# Mutating a minibinder against TraJ

The target was the conjugal transfer protein TraJ from Enterobacteriaceae.

Target sequence: MVIIDPIYITHLRKIFPEISEAKLEVLTLFVYGMARKNIATLKGVSVQAVSKSLRELCDIYGVSNHDGLKTIYAIRLDLHNHLDLCS

Starting binder sequence: SDNEEEERELRSEIRIQEEIIKLLKKKLKKVEKKIEKAEGEELEKLKEKEKFLKSQLRFAKRILAFLVDQLAAILEDD

Here is the predicted structure of the unmutated complex.
Amino acid sequence: MVIIDPIYITHLRKIFPEISEAKLEVLTLFVYGMARKNIATLKGVSVQAVSKSLRELCDIYGVSNHDGLKTIYAIRLDLHNHLDLCS
Amino acid sequence: SDNEEEERELRSEIRIQEEIIKLLKKKLKKVEKKIEKAEGEELEKLKEKEKFLKSQLRFAKRILAFLVDQLAAILEDD
């Protein structure tokens, strides 16, 4: 069972080449606003495993808290896919 | 108490997905209109954007379906 859409994950790998697919799925579910316990249930893992993945992501991207990950995600996606920001 | 907090969380998460889906549908409509007028390289870029937006929409719908199922399970517990 693929949790994240195959087309979506393929594009995300180009945007976030430095992290594993498993970490990228956790990151994306978190950015979409899912609580850690719901992410854990959906992925069939422990809440502790989800929290560990989020901490590792914070270390990788140099943010002090999990909410910073949402900012990094949003900005990278915006800059990579399409920039009508100058229009 | 615990079920009440979990219900509030799930309802909040559901509203987030509903808003995401609404915004993705609006973006998709705009891209599809641009595709009608586009040619060449611009058309190719717009089709890739459309494909990506559709994938995001499918993902958000899957999340929504999961959350609705979780909420239903909690409500039946009562």

All structures and outcomes here come from computer prediction, and none from laboratory measurement.

## L10N and F66N

Together, L10N and F66N were predicted to weaken binding severely. In the binder's first helix, Leu10 had only grazed the target's Asn38, while Phe66, in the second helix, had rested against the target's Met34, Asn38, Thr41 and Leu42. The mutant could not be placed reliably on TraJ. Trading a broad aromatic ring for a small polar amide is a plausible cause, although the two mutations cannot be separated here.

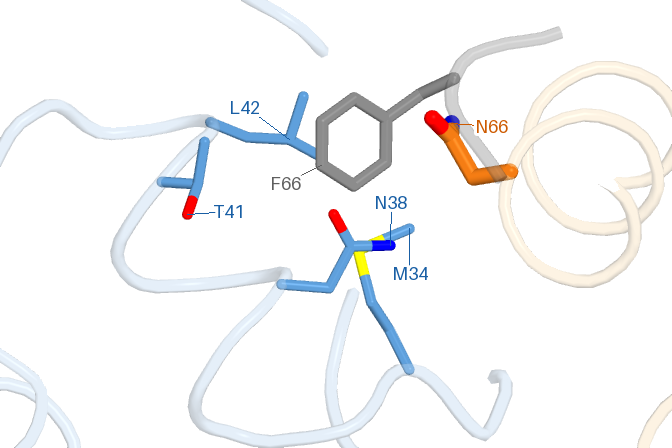
F66N beside the target's Met34, Asn38, Thr41 and Leu42, with the old side chain in gray, the new one in orange and target residues in blue. Each close-up shows one of several predicted models, with close polar atoms joined by dashes; some don't hold up in repeat predictions, and the text doesn't count them.

## E13R

The predicted effect of E13R was strongly negative. Glu13, in the binder's first helix, had lain against the target's Met34 and Ala35, hydrogen bonding to the Ala35 backbone and to Asn38. With arginine, no trustworthy binding arrangement emerged. Glutamate accepts hydrogen bonds, whereas the longer, positively charged arginine donates them, so it probably could not take over that role.

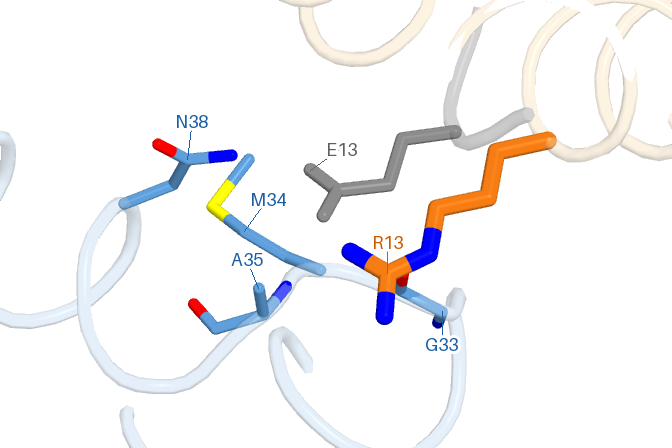
E13R with the target's Gly33, Met34, Ala35 and Asn38.

## L10R and R62H

The mutant carrying L10R and R62H was expected to be a much weaker binder. The binder's Arg10 gained packing and a hydrogen bond with the target's Asn38, but nearby Glu13 stopped packing against the target's Ala35. On the second helix, Arg62 had brushed the target's Ile3, Ile4 and Asp5, and histidine only skimmed Val2. Either mutation could have been responsible, and the new hydrogen bond did not rescue the pair.

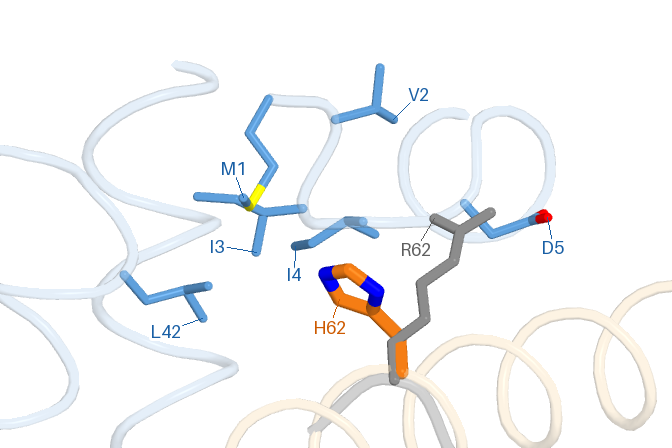
R62H near the target's Met1 through Asp5 and Leu42.

## Q56N

Shortening a side chain in the binder's second helix with Q56N was predicted to be damaging. Asparagine leaned on the target's Tyr8, as glutamine had. The binder's Ser55 gained hydrogen bonds to the target's Asp5 and Tyr8 backbone, while its Lys51 lost packing against the target's Ile7. These mixed changes offered no clear explanation.

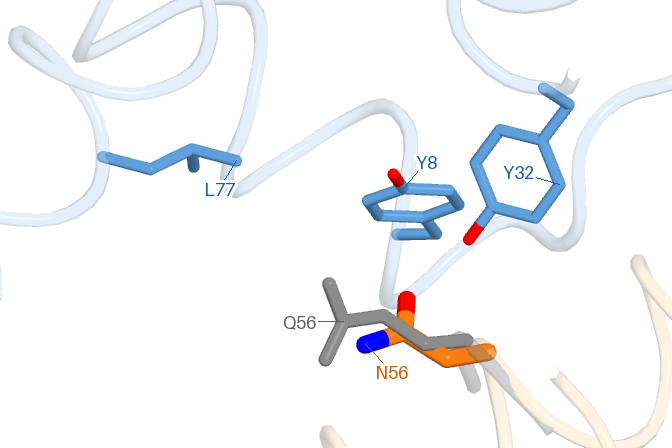
Q56N with the target's Tyr8, Tyr32 and Leu77.

## E13N and R62F

With E13N and R62F, the modelled interface deteriorated sharply. The binder's Asn13 touched the target's Gly33 and hydrogen bonded to its backbone, giving up glutamate's contacts with Met34, Ala35 and Asn38. The binder's Phe62 settled against the target's Leu42. Losing the Glu13 interactions may have outweighed that hydrophobic gain, but neither mutation was tested alone.

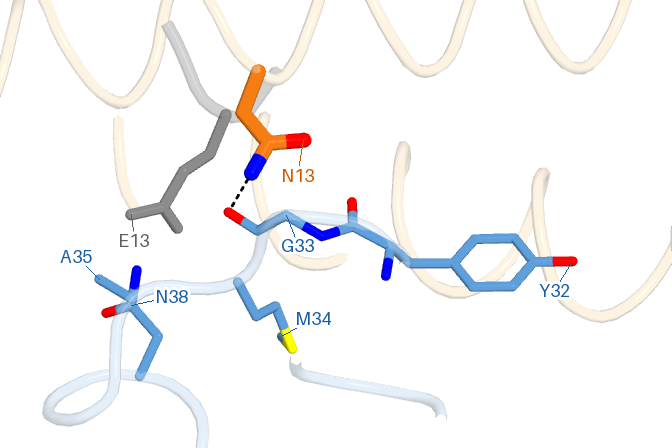
E13N beside the target's Tyr32 through Ala35 and Asn38.

## S12A and I63L

Combining S12A with I63L was predicted to strengthen binding, and this mutant became the running best. Position 12, in the binder's first helix, had no lasting target contact as serine or alanine. In the second helix, Leu63 kept isoleucine's partners, the target's Leu29, Tyr32 and Met34, and the binder's Leu67 now reached Met34 too. Leucine may have fitted this hydrophobic patch better, and both new residues tend to favor helices more than those they replaced. The credit belongs to the pair.

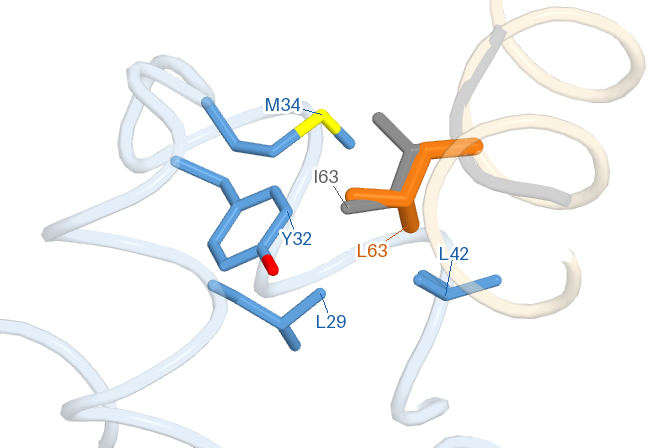
I63L among the target's Leu29, Tyr32, Met34 and Leu42.

## F59L

F59L was predicted to be tolerated, with no clear change from the running best, and was not kept. Phe59, in the binder's second helix, had nestled among the target's Ile3, Ile4, Tyr8, Thr28, Leu29 and Tyr32. The smaller leucine retained only Ile4, Tyr8 and Tyr32, and the binder's Ser55 stopped packing against the target's Asp5. A new hydrogen bond from the binder's Arg62 to the target's Ile3 backbone may have offered some compensation.

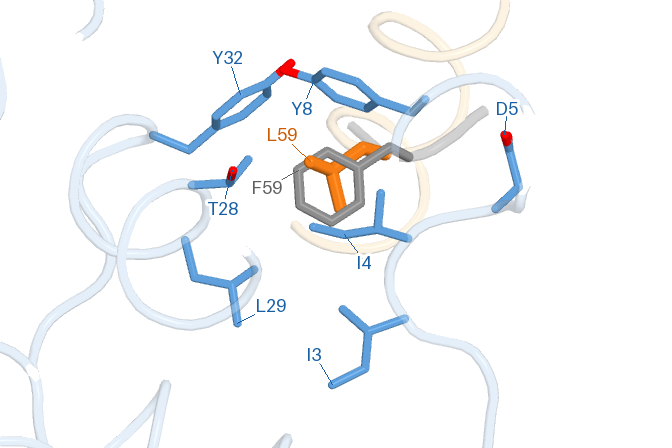
F59L surrounded by the target's Ile3, Ile4, Asp5, Tyr8, Thr28, Leu29 and Tyr32.

## E13R with Ala12 and Leu63 in place

Made on the new running best, E13R was predicted to be highly damaging. The binder's Glu13 had still been engaging the target's Met34, Ala35 and Asn38, and the arginine mutant again had no dependable placement. Having alanine next door and leucine at position 63 apparently did not make up for losing the carboxylate.

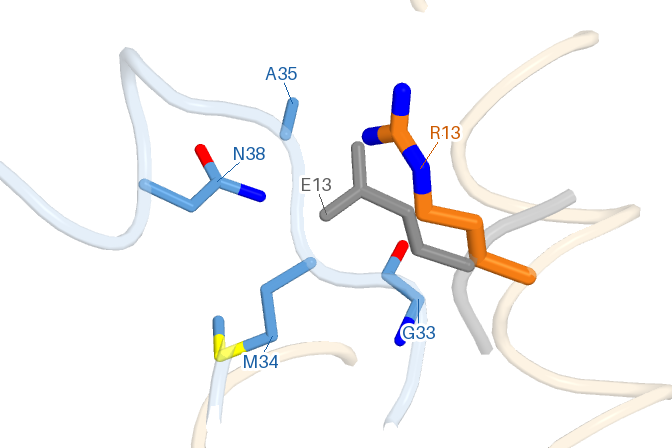
E13R next to the target's Gly33, Met34, Ala35 and Asn38.

## Q56M

Q56M gave a mutant that was expected to be a weaker binder. The binder's Met56 lay against the target's Tyr8 just as glutamine had, so the contacts did not account for the decline. Methionine has a similar length but lacks the amide. Taken with Q56N, this hinted that both reach and polarity mattered here.

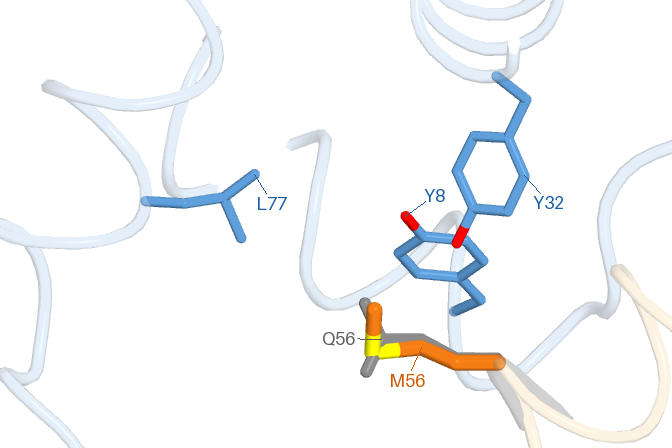
Q56M near the target's Tyr8, Tyr32 and Leu77.

## F52I

The modelled interface improved with F52I, which was carried forward into the running best. Phe52, in the binder's second helix, had touched the target's Tyr8 and His11, whereas isoleucine touched only His11. One helical turn away, the binder's Gln56 now formed hydrogen bonds with the target's Tyr8 and Tyr32. Removing the bulky ring may have let the glutamine and the tyrosines line up, so that a smaller side chain helped by way of its neighbor.

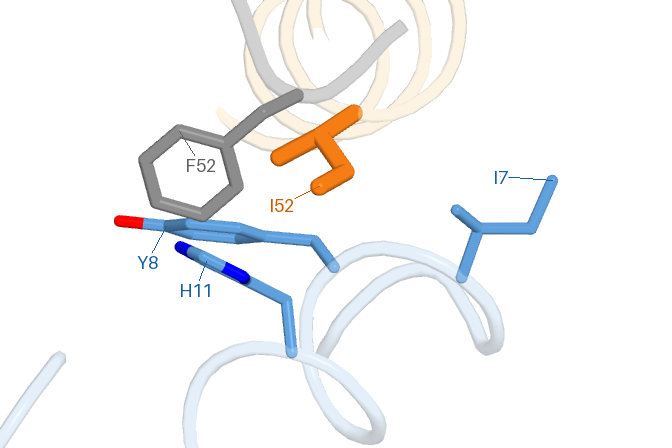
F52I with the target's Ile7, Tyr8 and His11.

## E13R and L28I

Pairing E13R with L28I had a negative predicted effect. The binder's Arg13 rested on the target's Gly33 without glutamate's hydrogen bonds, and the binder's Gln17 lost its bond to the target's Tyr32 backbone. Position 28, further along the first helix, had no stable target contact before or after. The earlier E13R results made arginine the likelier cause, though a cost from L28I could not be excluded.

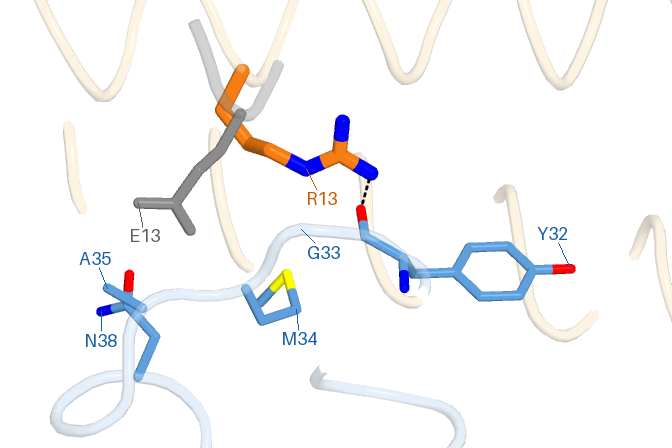
E13R alongside the target's Tyr32 through Ala35 and Asn38.

## E48R and K51R

The predicted effect of E48R with K51R was neutral, and the running best stayed as it was. Both sites lie in the binder's second helix. Position 48 made no persistent contact with either charge, and Arg51 only brushed the target's Ile7, against which lysine had packed. This edge of the interface seemed fairly forgiving.

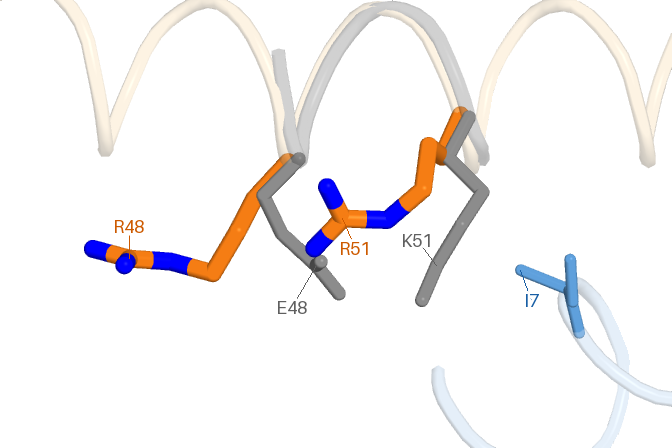
K51R and E48R, shown with the target's Ile7.

## E13R and K49R

E13R together with K49R was predicted to weaken binding. The binder's Arg13 touched the target's Ala35 and bonded to the Gly33 backbone, but lacked glutamate's hydrogen bonds to Ala35 and Asn38. In the second helix, Arg49 made a glancing contact with the target's Asn81, where lysine had held no regular partner.

The binder's Gln17 gained packing against the target's Met34, but its Phe59, Arg62 and Phe66 lost contact with the target's Ile3, Val2 backbone and Met34, respectively. That spread suggested a shift in how the binder sat, which this pair alone could not pin on either mutation.

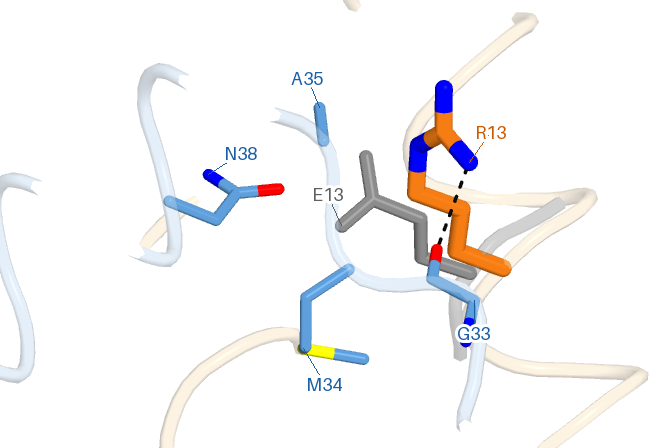
E13R by the target's Gly33, Met34, Ala35 and Asn38.

## L63F

L63F made the modelled interface deteriorate badly. Although larger, the binder's Phe63 lost the target's Leu29 and kept only Tyr32 and Met34. The binder's Leu67 also came away from Met34, Arg58 stopped packing against the target's Asp5, and Arg62 lost its bond to the target's Val2 backbone. A site that had accommodated isoleucine and leucine was probably too tight for a rigid ring, which may have displaced the helix.

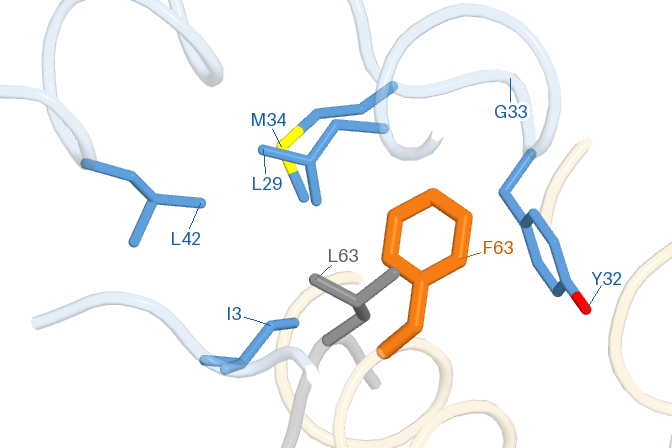
L63F amid the target's Ile3, Leu29, Tyr32, Gly33, Met34 and Leu42.

## F59L with Ile52 in place

On the running best containing Ile52, F59L was predicted to be damaging. Leucine again failed to reach the target's Ile3, Thr28 and Leu29, and the binder's Arg62 again gained a bond to the Ile3 backbone. This time the binder's Ser55 lost a hydrogen bond as well as packing with the target's Asp5, and its Lys51 left the target's Ile7. These extra losses may explain why a previously tolerated mutation now carried a cost.

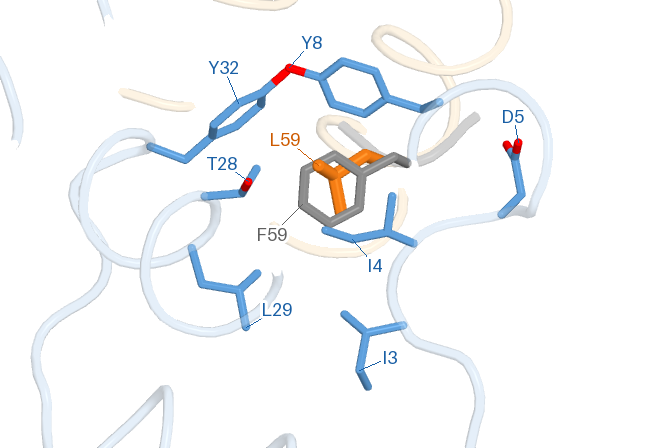
F59L with the target's Ile3, Ile4, Asp5, Tyr8, Thr28, Leu29 and Tyr32.

## Q56M with Ile52 in place

In this background, the predicted effect of Q56M was negative. Methionine preserved packing against the target's Tyr8 but could not reproduce glutamine's hydrogen bonds to Tyr8 and Tyr32. The binder's Arg58 and Phe59 lost packing with the target's Asp5 and Ile3, respectively, and its Arg62 switched backbone partners from Val2 to Ile3. The missing amide probably mattered, though Q56M had also fared poorly before those tyrosine bonds appeared.

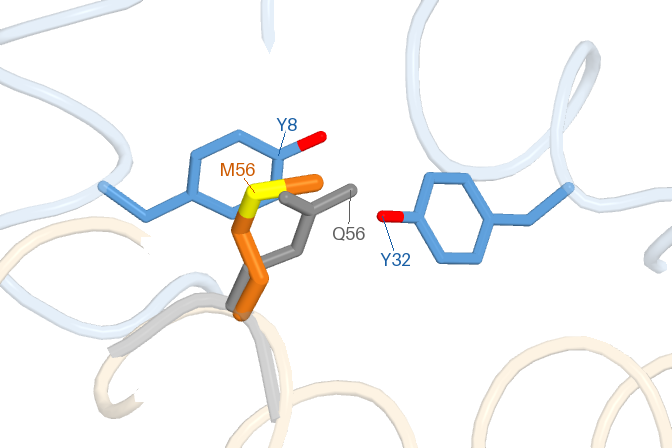
Q56M beside the target's Tyr8 and Tyr32.

## K49R

On its own, K49R was predicted to leave binding essentially unchanged, and it was not adopted. Neither lysine nor arginine at this binder position held a consistent contact with the target, and the positive charge was conserved. This pointed to E13R as the source of the decline when the two were combined.

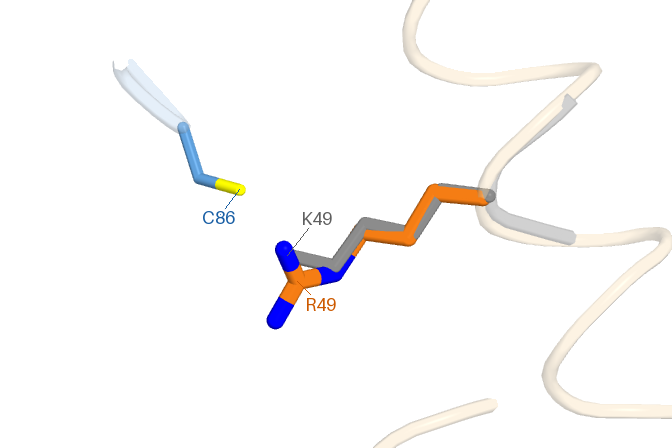
K49R shown with the target's Cys86.

## E13R with Ile52 in place

Introduced alone into the running best, E13R yielded what was expected to be a weaker binder. Arg13 bonded to the target's Gly33 backbone in place of glutamate's contacts with Met34, Ala35 and Asn38. The binder's Gln17 and Arg62 also lost their bonds to the target's Tyr32 and Val2 backbones. The penalty was milder than before F52I, but a bond to Gly33 still appeared to be a poor substitute.

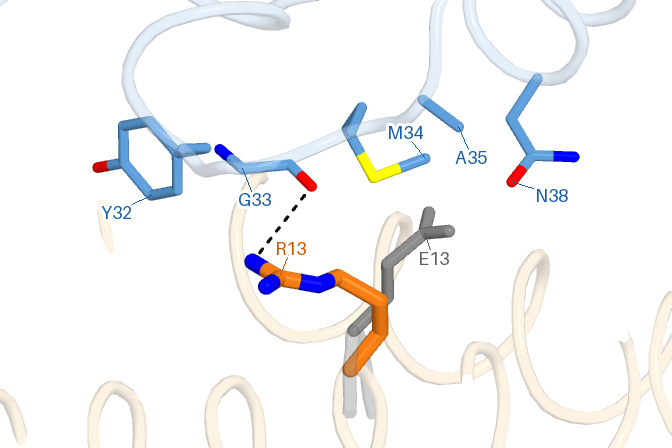
E13R near the target's Tyr32, Gly33, Met34, Ala35 and Asn38.

## F66I

Replacing a ring with a branched chain, F66I was predicted to weaken binding. The binder's Ile66 kept the target's Leu42 but no longer covered Met34, Asn38 or Thr41. The binder's Gln70 gained a hydrogen bond to Asn38, while its Glu6 lost a salt bridge to the target's Lys37, Glu13 stopped packing against Ala35, and Arg62 let go of the Val2 backbone. Hydrophobicity alone seemed insufficient where phenylalanine had supplied a broad surface.

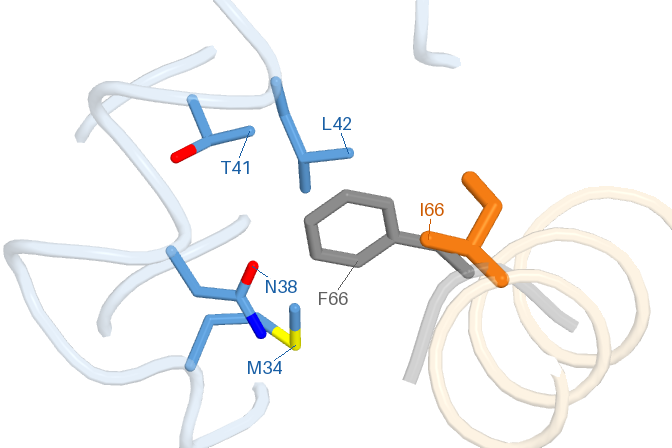
F66I with the target's Met34, Asn38, Thr41 and Leu42.

## The resulting design

The best design overall carried S12A, F52I and I63L. It was expected to be a much stronger binder than the starting design, and its interface was modelled with confidence.

Final binder sequence: SDNEEEERELRAEIRIQEEIIKLLKKKLKKVEKKIEKAEGEELEKLKEKEKILKSQLRFAKRLLAFLVDQLAAILEDD

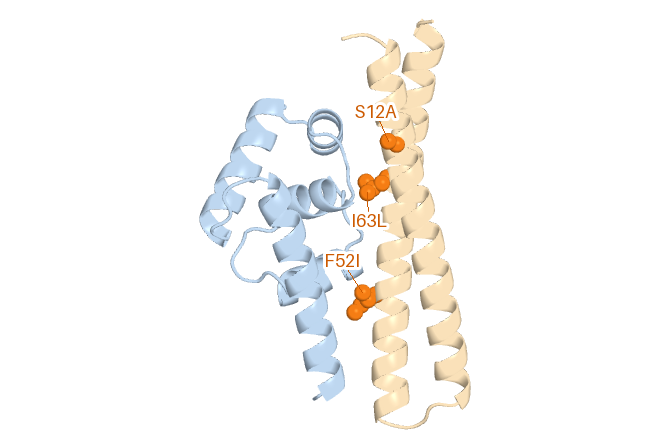
The whole final complex, with the target in pale blue, the binder in pale orange and side chains that differ from the start as orange spheres.

## What TraJ wants from a binder

The predictions favor a second helix with hydrophobic side chains sized to their sites. The binder's Phe59 spanned the target surface from Ile3 and Ile4 to Tyr8, Thr28, Leu29 and Tyr32, and leucine there was neutral at best. Phe66 covered the target's Met34, Asn38, Thr41 and Leu42 more fully than isoleucine did. Elsewhere, rings were less welcome: leucine was preferred to phenylalanine at binder position 63, against the target's Leu29, Tyr32 and Met34, and isoleucine was preferred at position 52, beside the target's His11.

They also favor particular polar residues: glutamate at binder position 13, bonding to the target's Ala35 backbone and Asn38, and glutamine at position 56, bonding to its Tyr8 and Tyr32. Supporting contacts, never tested directly, joined the binder's Glu6 to the target's Lys37, Gln17 to the Tyr32 backbone, and Ser55 and Arg58 to Asp5. Binder positions 48, 49 and 51 accepted arginine without predicted gain.

The clearest things to avoid, by these predictions, are arginine at binder position 13, asparagine or methionine at 56, phenylalanine at 63, and giving up the rings at 59 and 66.